The target was a Streptomyces protein containing a DNA primase/polymerase bifunctional N-terminal domain, with the sequence: MRHPIPWPAAGPAALACGNTFDAVRVAEHHARAAISRLEAFGLGRRVGAVLAHHDQVYFFVPPARDDAEPWPDLVRYCGAGSFVTVPPRHHTHRGPGGLRWLKVPVLSDEPCLSEPLILRTTLEVLRTHLHPRDEPSTPHVKGSPSPGPRGRSTPDGAMRLTPLVDT

The starting binder was a nanobody, numbered here sequentially along its chain: QVQLQESGGGLVQAGGSLRLSCAASGSISSFVFMGWYRQAPGKQRELVAHSTSYGITNYADSVKGRFTISRDNAKNTVYLQMNSLKPEDTAVYYCNAVRLYPGSSAKQYWGQGTQVTVSS

This is the structural model for those sequences.
């Protein structure tokens, strides 16, 4: 149905995180590796809108996906209080600062937001191969480790037993 | 609800071996990712190894060649064979699984954790 994100029509706009989306920012080479791995896992259709700007890539995700589990330290999580500059939806060639959609947001049945758990897990795989000199240029995070809490998890019943293949 | 139960942790000498098991209360073929994380005191949790439902395995560089992940779908169990253990492998090891649901949603499940201590 209708997507609540107010994509600009005429020129770039700053969109606020925290309400209808948050963003996961990584260096472009990490984003390309993550997309390649997601495709190899058969999960490429779980990738929503993807934006490039200033050698960074933004994966658009549902809001409030940073509170229970930390993202790997190659990620800058953009939540409430952050803004993302986006071009109009059709803009896929390089604009100023390299601004462009790598995967355009769609308004139809396909999700325009990436599934955050699949994305985080994939980025954690990349982190296990990161060398110290390949870390993002953003300031080192203050070590906000959050172990996966032990506890009962409650999925049930109607699970698909086979992986979903979207393409 | 899916429950994950780890077993096989304990104290072992450096150079020794240990096998961790993670039994799931349901079919593991439904998990797109299943594997192991570890966390040492004062350190960030890190992925150790995982297996996808399509049979792709991934390992942290620090454990490659020493650890092997495997699945037994008939027993709904994932194993981590840990060889040539080092004191640096000392941590709580957590089983983790990710399941996809219709509608582009996913959920993860954690085990309770099992302590592995490698003495020098």
């Amino acid at each position: 149905m209708r997507h609540p994100i107010p994509w600009p029509a005429a020129g770039p706009a700053a969109l606020a995180c925290g309400n209808t989306f948050d963003a996961v920012r990584v260096a472009e080479h990490h984003a390309r590796a993550a997309i390649s791995r997601l495709e190899a896992f058969g999960l490429g259709r779980r990738v929503g809108a993807v934006l490039a700007h200033h050698d960074q890539v933004y994966f658009f995700v549902p809001p409030a996906r940073d509170d229970a589990e930390p993202w790997p330290d190659l990620v800058r999580y953009c939540g409430a209080g952050s803004f993302v500059t986006v071009p109009p939806r059709h803009h896929t060639h390089r604009g100023p600062g390299g601004l462009r959609w790598l995967k355009v947001p769609v308004l139809s049945d396909e999700p325009c937001l990436s599934e955050p758990l699949i994305l985080r897990t994939t980025l954690e795989v990349l982190r296990t191969h990161l060398h110290p000199r390949d870390e993002p240029s953003t300031p080192h995070v203050k070590g906000s480790p959050s172990p996966g809490p032990r506890g009962r998890s409650t999925p049930d019943g109607a699970m698909r037993l086979t992986p979903l293949v979207d393409t | 609800q899916v429950q994950l139960q780890e077993s096989g942790g304990g104290l072992v000498q450096a150079g020794g071996s240990l096998r961790l098991s993670c039994a799931a209360s349901g079919s593991i073929s439904s998990f797109v990712f299943m594997g192991w994380y570890r966390q040492a005191p004062g350190k960030q949790r890190e992925l150790v190894a995982h297996s996808t439902s399509y049979g792709i395995t991934n390992y942290a560089d620090s454990v490659k060649g020493r650890f092997t992940i495997s699945r037994d779908n008939a027993k709904n169990t994932v194993y981590l064979q840990m060889n040539s253990l080092k004191p640096e492998d000392t941590a709580v090891y957590y089983c983790n699984a990710v399941r996809l649901y219709p509608g582009s949603s996913a959920k993860q499940y954690w085990g309770q954790g099992t302590q592995v201590t490698v003495s020098s």

The site was largely helical. Target F41, L43 and I118 offered a hydrophobic surface to binder F33, and CDR2 also rested on F41. CDR3 lay against target R46, E115, L117 and I118, while the framework covered V125 and T128 and made polar contacts with E69, E124 and H129. All structures and effects described here were predicted, and none was measured. Each candidate was built from, and compared with, the best design so far, termed the template.

When S30->R and F33->L were tried together in CDR1, predicted binding dropped sharply. Binder S30 had made no steady contact, but F33 had packed against target F41, L43, I118 and T121, and the candidate could not be placed with confidence. Leucine may have been too small to replace the ring, although the arginine could also have been responsible.

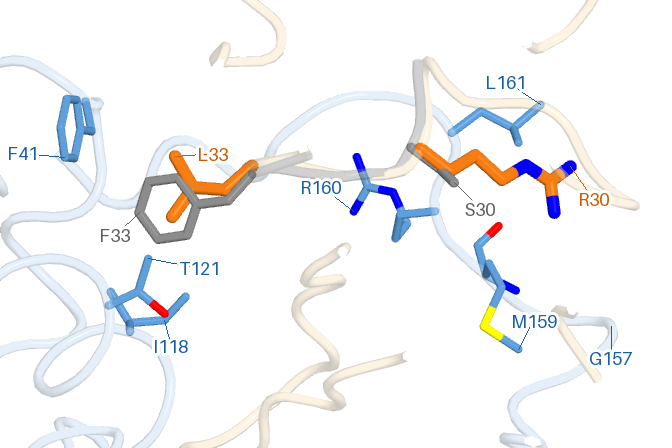
F33->L and S30->R laid onto the template pose near target F41, I118 and T121, with old side chains gray, new ones orange and target residues blue. Only one of the repeated predictions is pictured each time, with dashes for its possible hydrogen bonds; the text counts only contacts that most of the models share.

The S105->G mutation in CDR3 severely compromised predicted affinity. The serine had only grazed target R46 and E115, yet no reliable pose was found without it. Such slight contacts did not explain the loss; glycine may have made the loop too flexible to hold its binding shape.

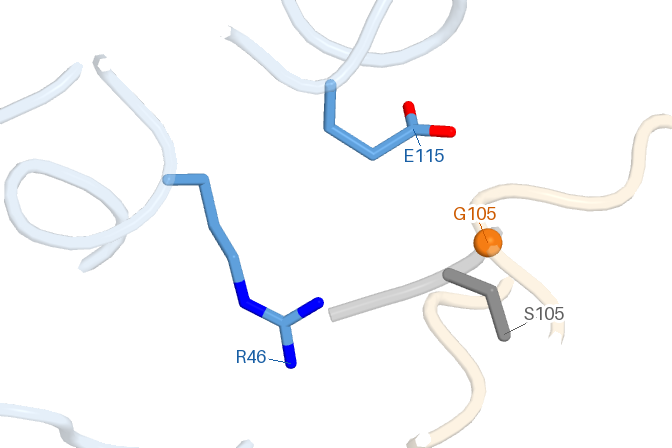
S105->G laid onto the template pose beside target R46 and E115.

The binder bearing S53->R and I56->L in CDR2 was predicted to hold the target less well than the template. Position 53 made no steady contact with either side chain. Leucine kept the isoleucine's packing on target F41 and also reached A40, but the pose shifted. The contacts offered no clear cause, and the pair was discarded.

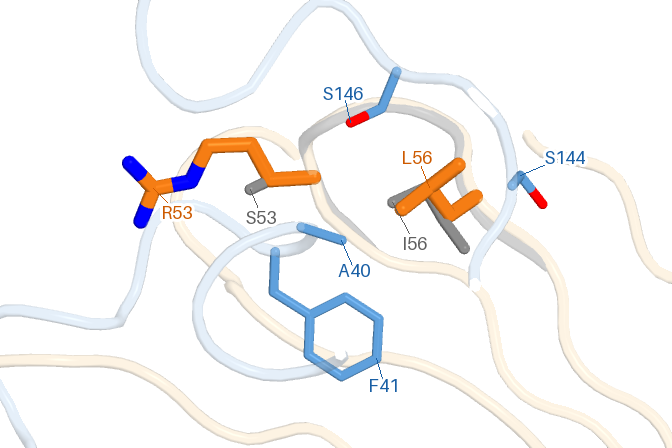
I56->L and S53->R with target A40 and F41, the old binder laid onto the new pose.

For Y54->D with N58->D, also in CDR2, the computed effect on binding was favorable. Binder D58 kept the asparagine's packing on target V125 and added a salt bridge to R37 and a hydrogen bond to H129, both natural partners for a carboxylate. D54 largely gave up the tyrosine's contact with target F41, which binder H50 met as the pose shifted. The new polar contacts were a plausible cause, though neither mutation was tested alone. This candidate became the template.

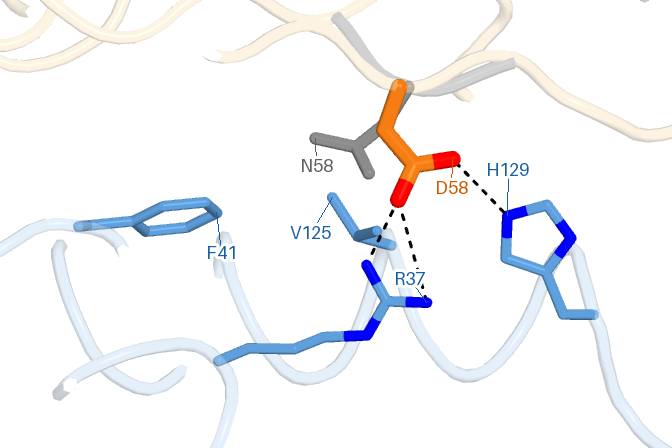
N58->D among target R37, F41, V125 and H129.

With Y101->L in CDR3, modelled binding rose. The tyrosine had scarcely reached target R46, whereas the leucine formed a backbone hydrogen bond with it. Because the bond involved the main chain, the smaller side chain probably helped indirectly, by letting the loop settle against the target. L101 joined D54 and D58 in the template.

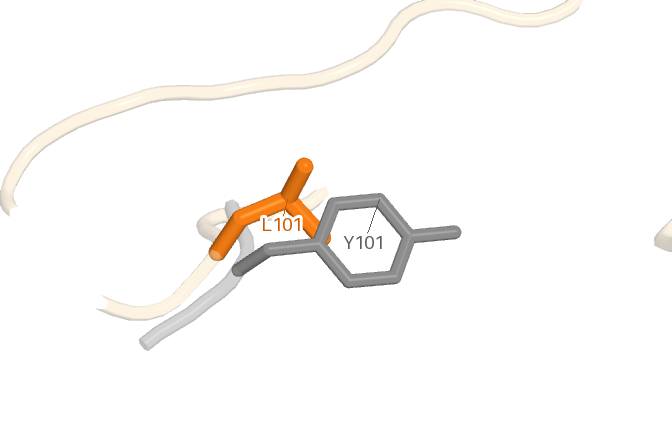
Y101->L, with no target residue near enough to be drawn.

The S104->G and Q108->E mutations in CDR3 greatly weakened predicted affinity. Position 104 brushed target R46 and E115 both before and after. In the template, binder Q108 hydrogen-bonded to target E69 and packed on L117. Glutamate kept the packing and gained a salt bridge to R120, but set a negative charge beside E69. That repulsion, a looser loop from the glycine, or both may have outweighed the new bridge.

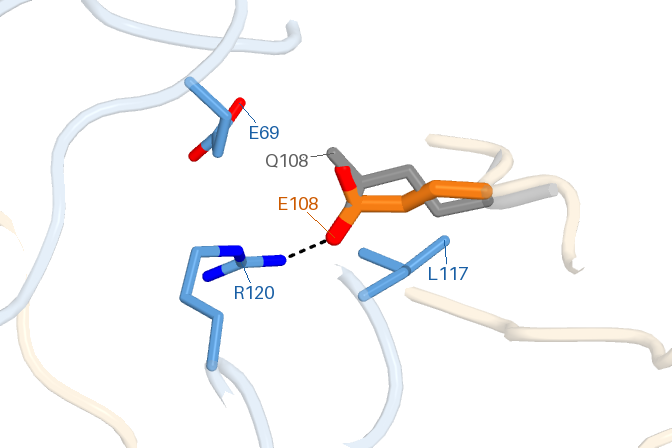
Q108->E with target E69, L117 and R120, the old binder laid onto the new pose.

The binder bearing D54->F was expected to bind far more weakly than the template. Where the aspartate had made only glancing contact with target F41, phenylalanine packed on F41 and G42, but binder L47 lost its packing on target E124. A ring here may have disturbed the seating of the framework, which suggested that removing the original tyrosine had contributed to the earlier gain.

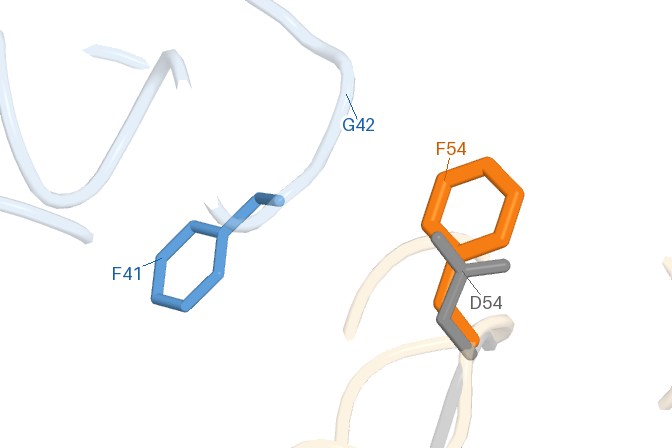
D54->F beside target F41 and G42.

The computed effect of S105->M with A106->I in CDR3 was strongly unfavorable. Binder A106 had made a backbone hydrogen bond to target E115 while packing on E115, L117 and I118, and S105 had lain at the edge of the interface. With both enlarged, no dependable pose emerged. Isoleucine may not have fitted the alanine's space, but serine 105 had already proved sensitive to replacement.

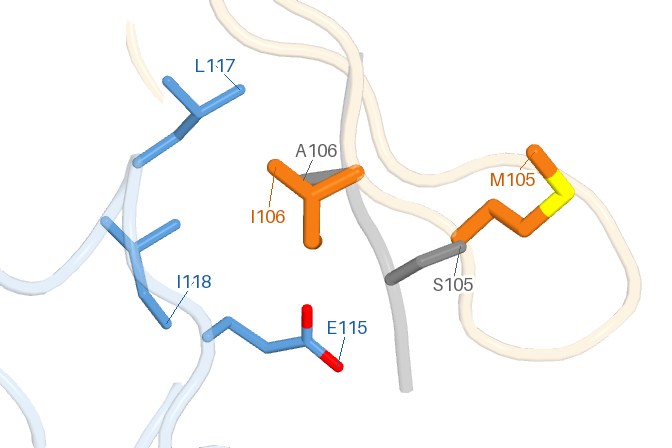
A106->I and S105->M near target E115, L117 and I118.

When I56->T and S104->P were tried, modelled binding held about steady. Threonine exchanged the isoleucine's packing on target F41 for faint contact with R37 and F41. In CDR3, where S104 had only skimmed the target, binder P104 and G103 both made backbone hydrogen bonds to target R46. A gain in one loop may have offset a loss in the other, or neither mattered much. The template was retained.

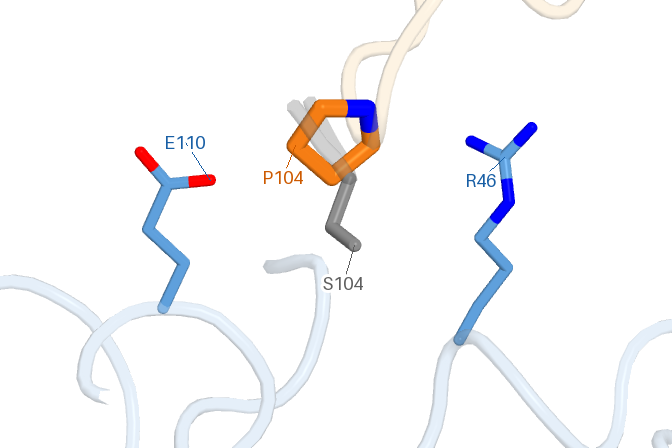
S104->P with target R46 and E110.

The I56->V mutation left predicted affinity essentially intact. Valine, one carbon shorter, packed on target F41 as isoleucine had, so the extra carbon appeared dispensable. With no advantage to the change, I56 stayed.

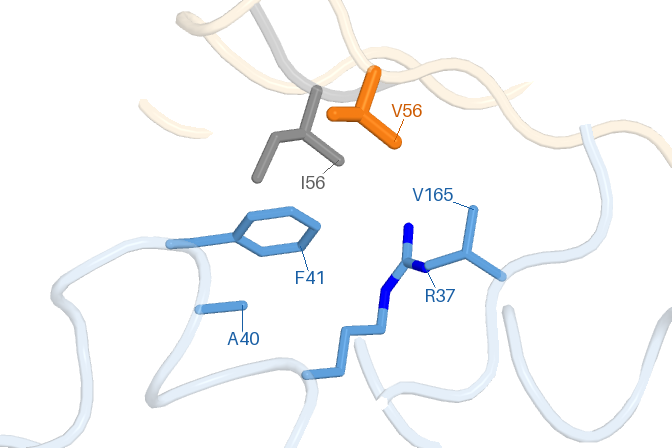
I56->V among target R37, A40 and F41.

The binder bearing I56->E and L101->I was predicted to bind less well than the template. Glutamate left target F41 and only grazed R37, without forming a salt bridge, while I101 lost the backbone hydrogen bond to target R46. The pose shifted, bringing binder V32 and D54 onto F41, evidently without making up the deficit. Either a charge beside the aromatic surface or isoleucine's branching near the backbone could have been at fault.

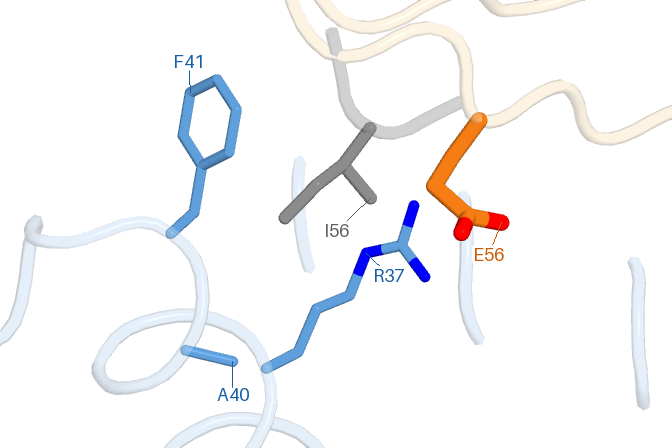
I56->E near target R37, A40 and F41.

For L100->D with Q108->R in CDR3, the computed effect on binding was roughly null. D100 gave up the leucine's packing on target L43 and R46, kept I118, and formed salt bridges to target R45 and R46. R108 kept L117, bridged to target E69 and E124 and hydrogen-bonded to T121, but lay close to the like-charged R120. That repulsion, the lost packing and the cost of removing water from charged groups may have cancelled the gains. Neither mutation was adopted.

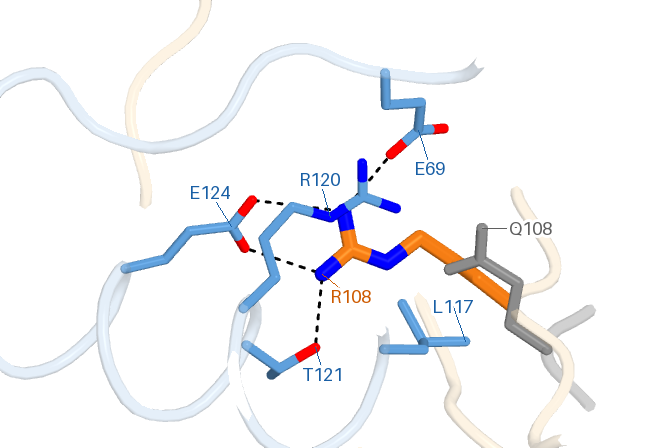
Q108->R among target E69, L117, R120, T121 and E124.

With G103->N in CDR3, modelled binding was little changed. Neither residue made steady contact with the target, and the loop apparently did not depend on glycine here. The template stood.

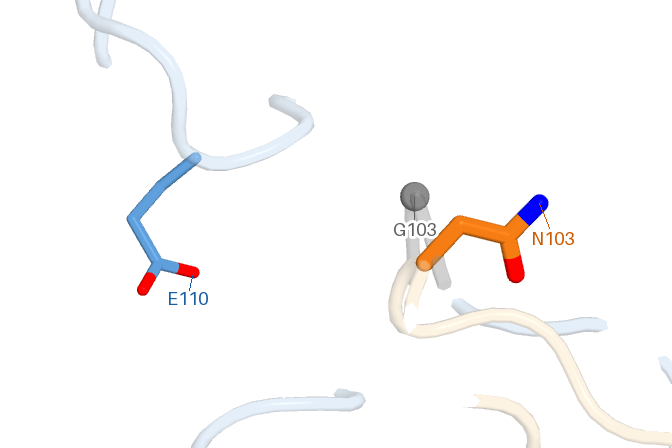
G103->N with target E110.

The H50->S and L100->W mutations heavily compromised predicted affinity. In CDR2, serine lost most of the histidine's packing on target V125, perhaps leaving a gap. Tryptophan retained the leucine's contacts with target L43, R46 and I118 and added E115, although its bulk may have strained the fit of CDR3. The two effects could not be separated.

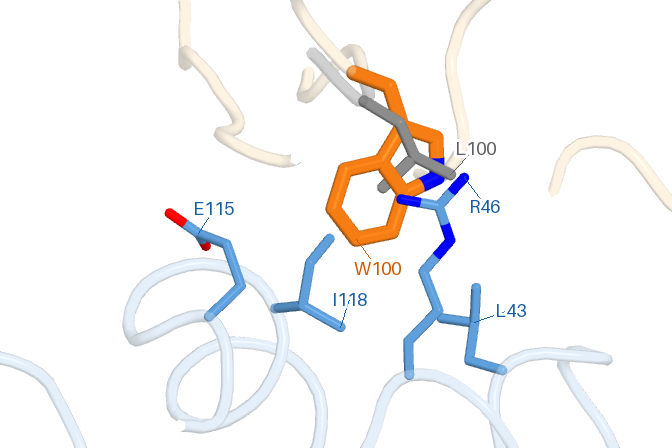
L100->W among target L43, R46, E115 and I118.

The binder bearing G103->H was expected to bind about as well as the template. Like glycine and asparagine, histidine found no lasting partner on the target, consistent with a position outside the interface. Glycine was kept.

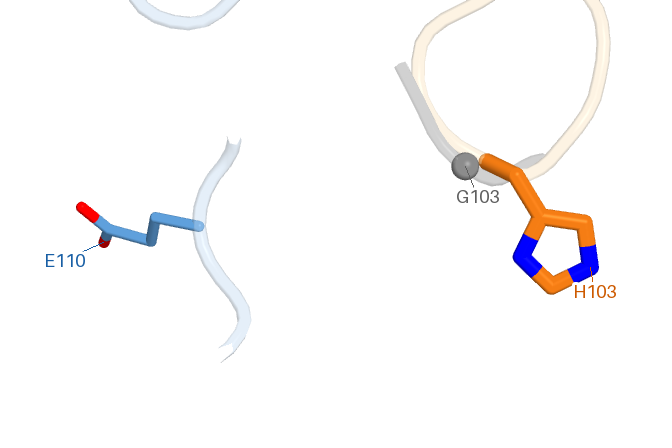
G103->H with target E110.

The computed effect of D54->G with I56->T was approximately neutral. Glycine lost the aspartate's marginal contact with target F41, while threonine this time packed on F41 as isoleucine had. The charge at binder position 54 therefore seemed unnecessary, and avoiding a large ring more important. The template was unchanged.

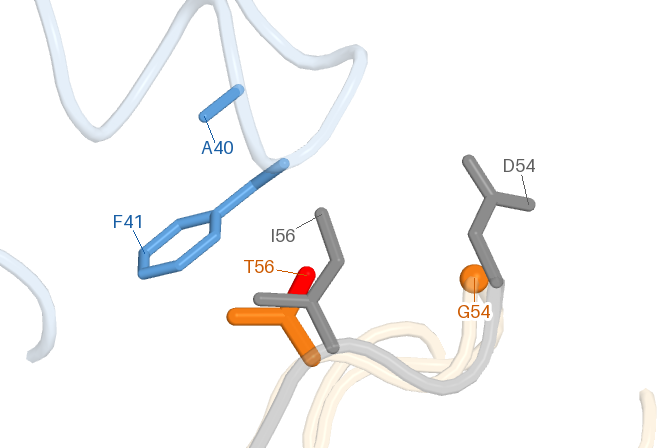
I56->T and D54->G near target A40 and F41.

When A106->H was tried, predicted binding fell steeply. The alanine had nestled against target E115, L117 and I118, with its backbone bonded to E115, and the histidine candidate had no credible pose. This single mutation supported the inference that the position had little room for a larger side chain.

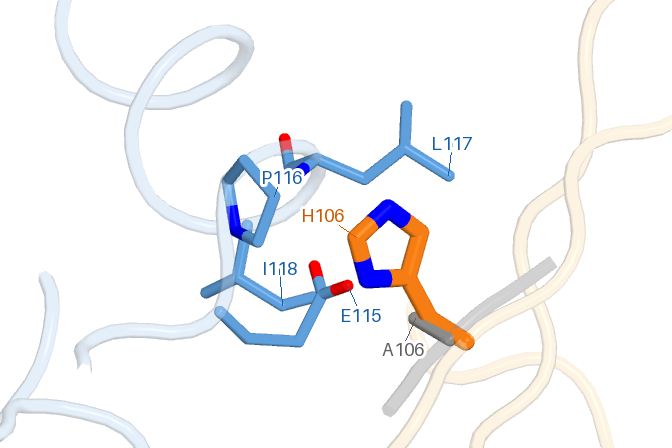
A106->H laid onto the template pose near target E115, L117 and I118.

The best design overall carried Y54->D, N58->D and Y101->L. It was predicted to bind far better than the starting nanobody, with moderate confidence in the modelled interface. Its sequence was: QVQLQESGGGLVQAGGSLRLSCAASGSISSFVFMGWYRQAPGKQRELVAHSTSDGITDYADSVKGRFTISRDNAKNTVYLQMNSLKPEDTAVYYCNAVRLLPGSSAKQYWGQGTQVTVSS

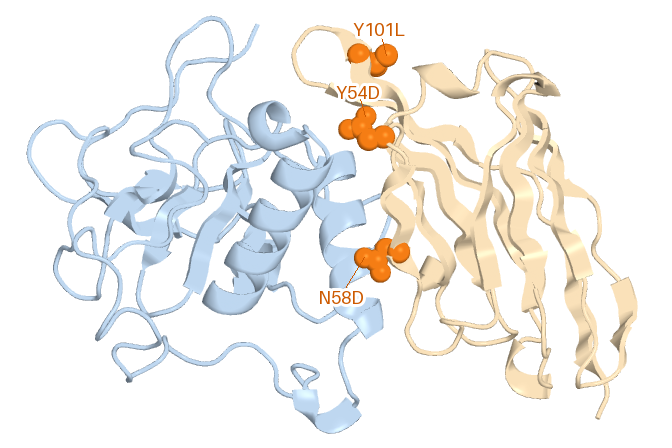
The final complex, with the target pale blue, the binder pale orange and side chains that differ from the start as orange spheres.

Overall, the predictions favored a binder that covered the target's hydrophobic surface and met the surrounding charges with suitable partners. Binder F33 and L100 covered target L43 and I118, F33, T52 and I56 rested on F41, and L47 and H50 covered V125. Framework Y37 and W110 hydrogen-bonded to target E124 and E69. The favored CDR2 combined aspartate at 58, facing target R37 and H129, with a small residue at 54. The favored CDR3 had leucine at 101, serine at 105 and alanine at 106, with backbone bonds to target R46 and E115. Near target E69, binder position 108 suited glutamine, or arginine when paired with D100. Position 103 was permissive, and 56 accepted valine or threonine.

The clearest changes to avoid were phenylalanine at 54, glycine at 105 and bulk at 106. Smaller residues at 33 or 50, tryptophan at 100 and glutamate at 56 or 108 were also suspect, though each was seen only alongside another mutation. Added contacts alone did not reliably improve predicted binding.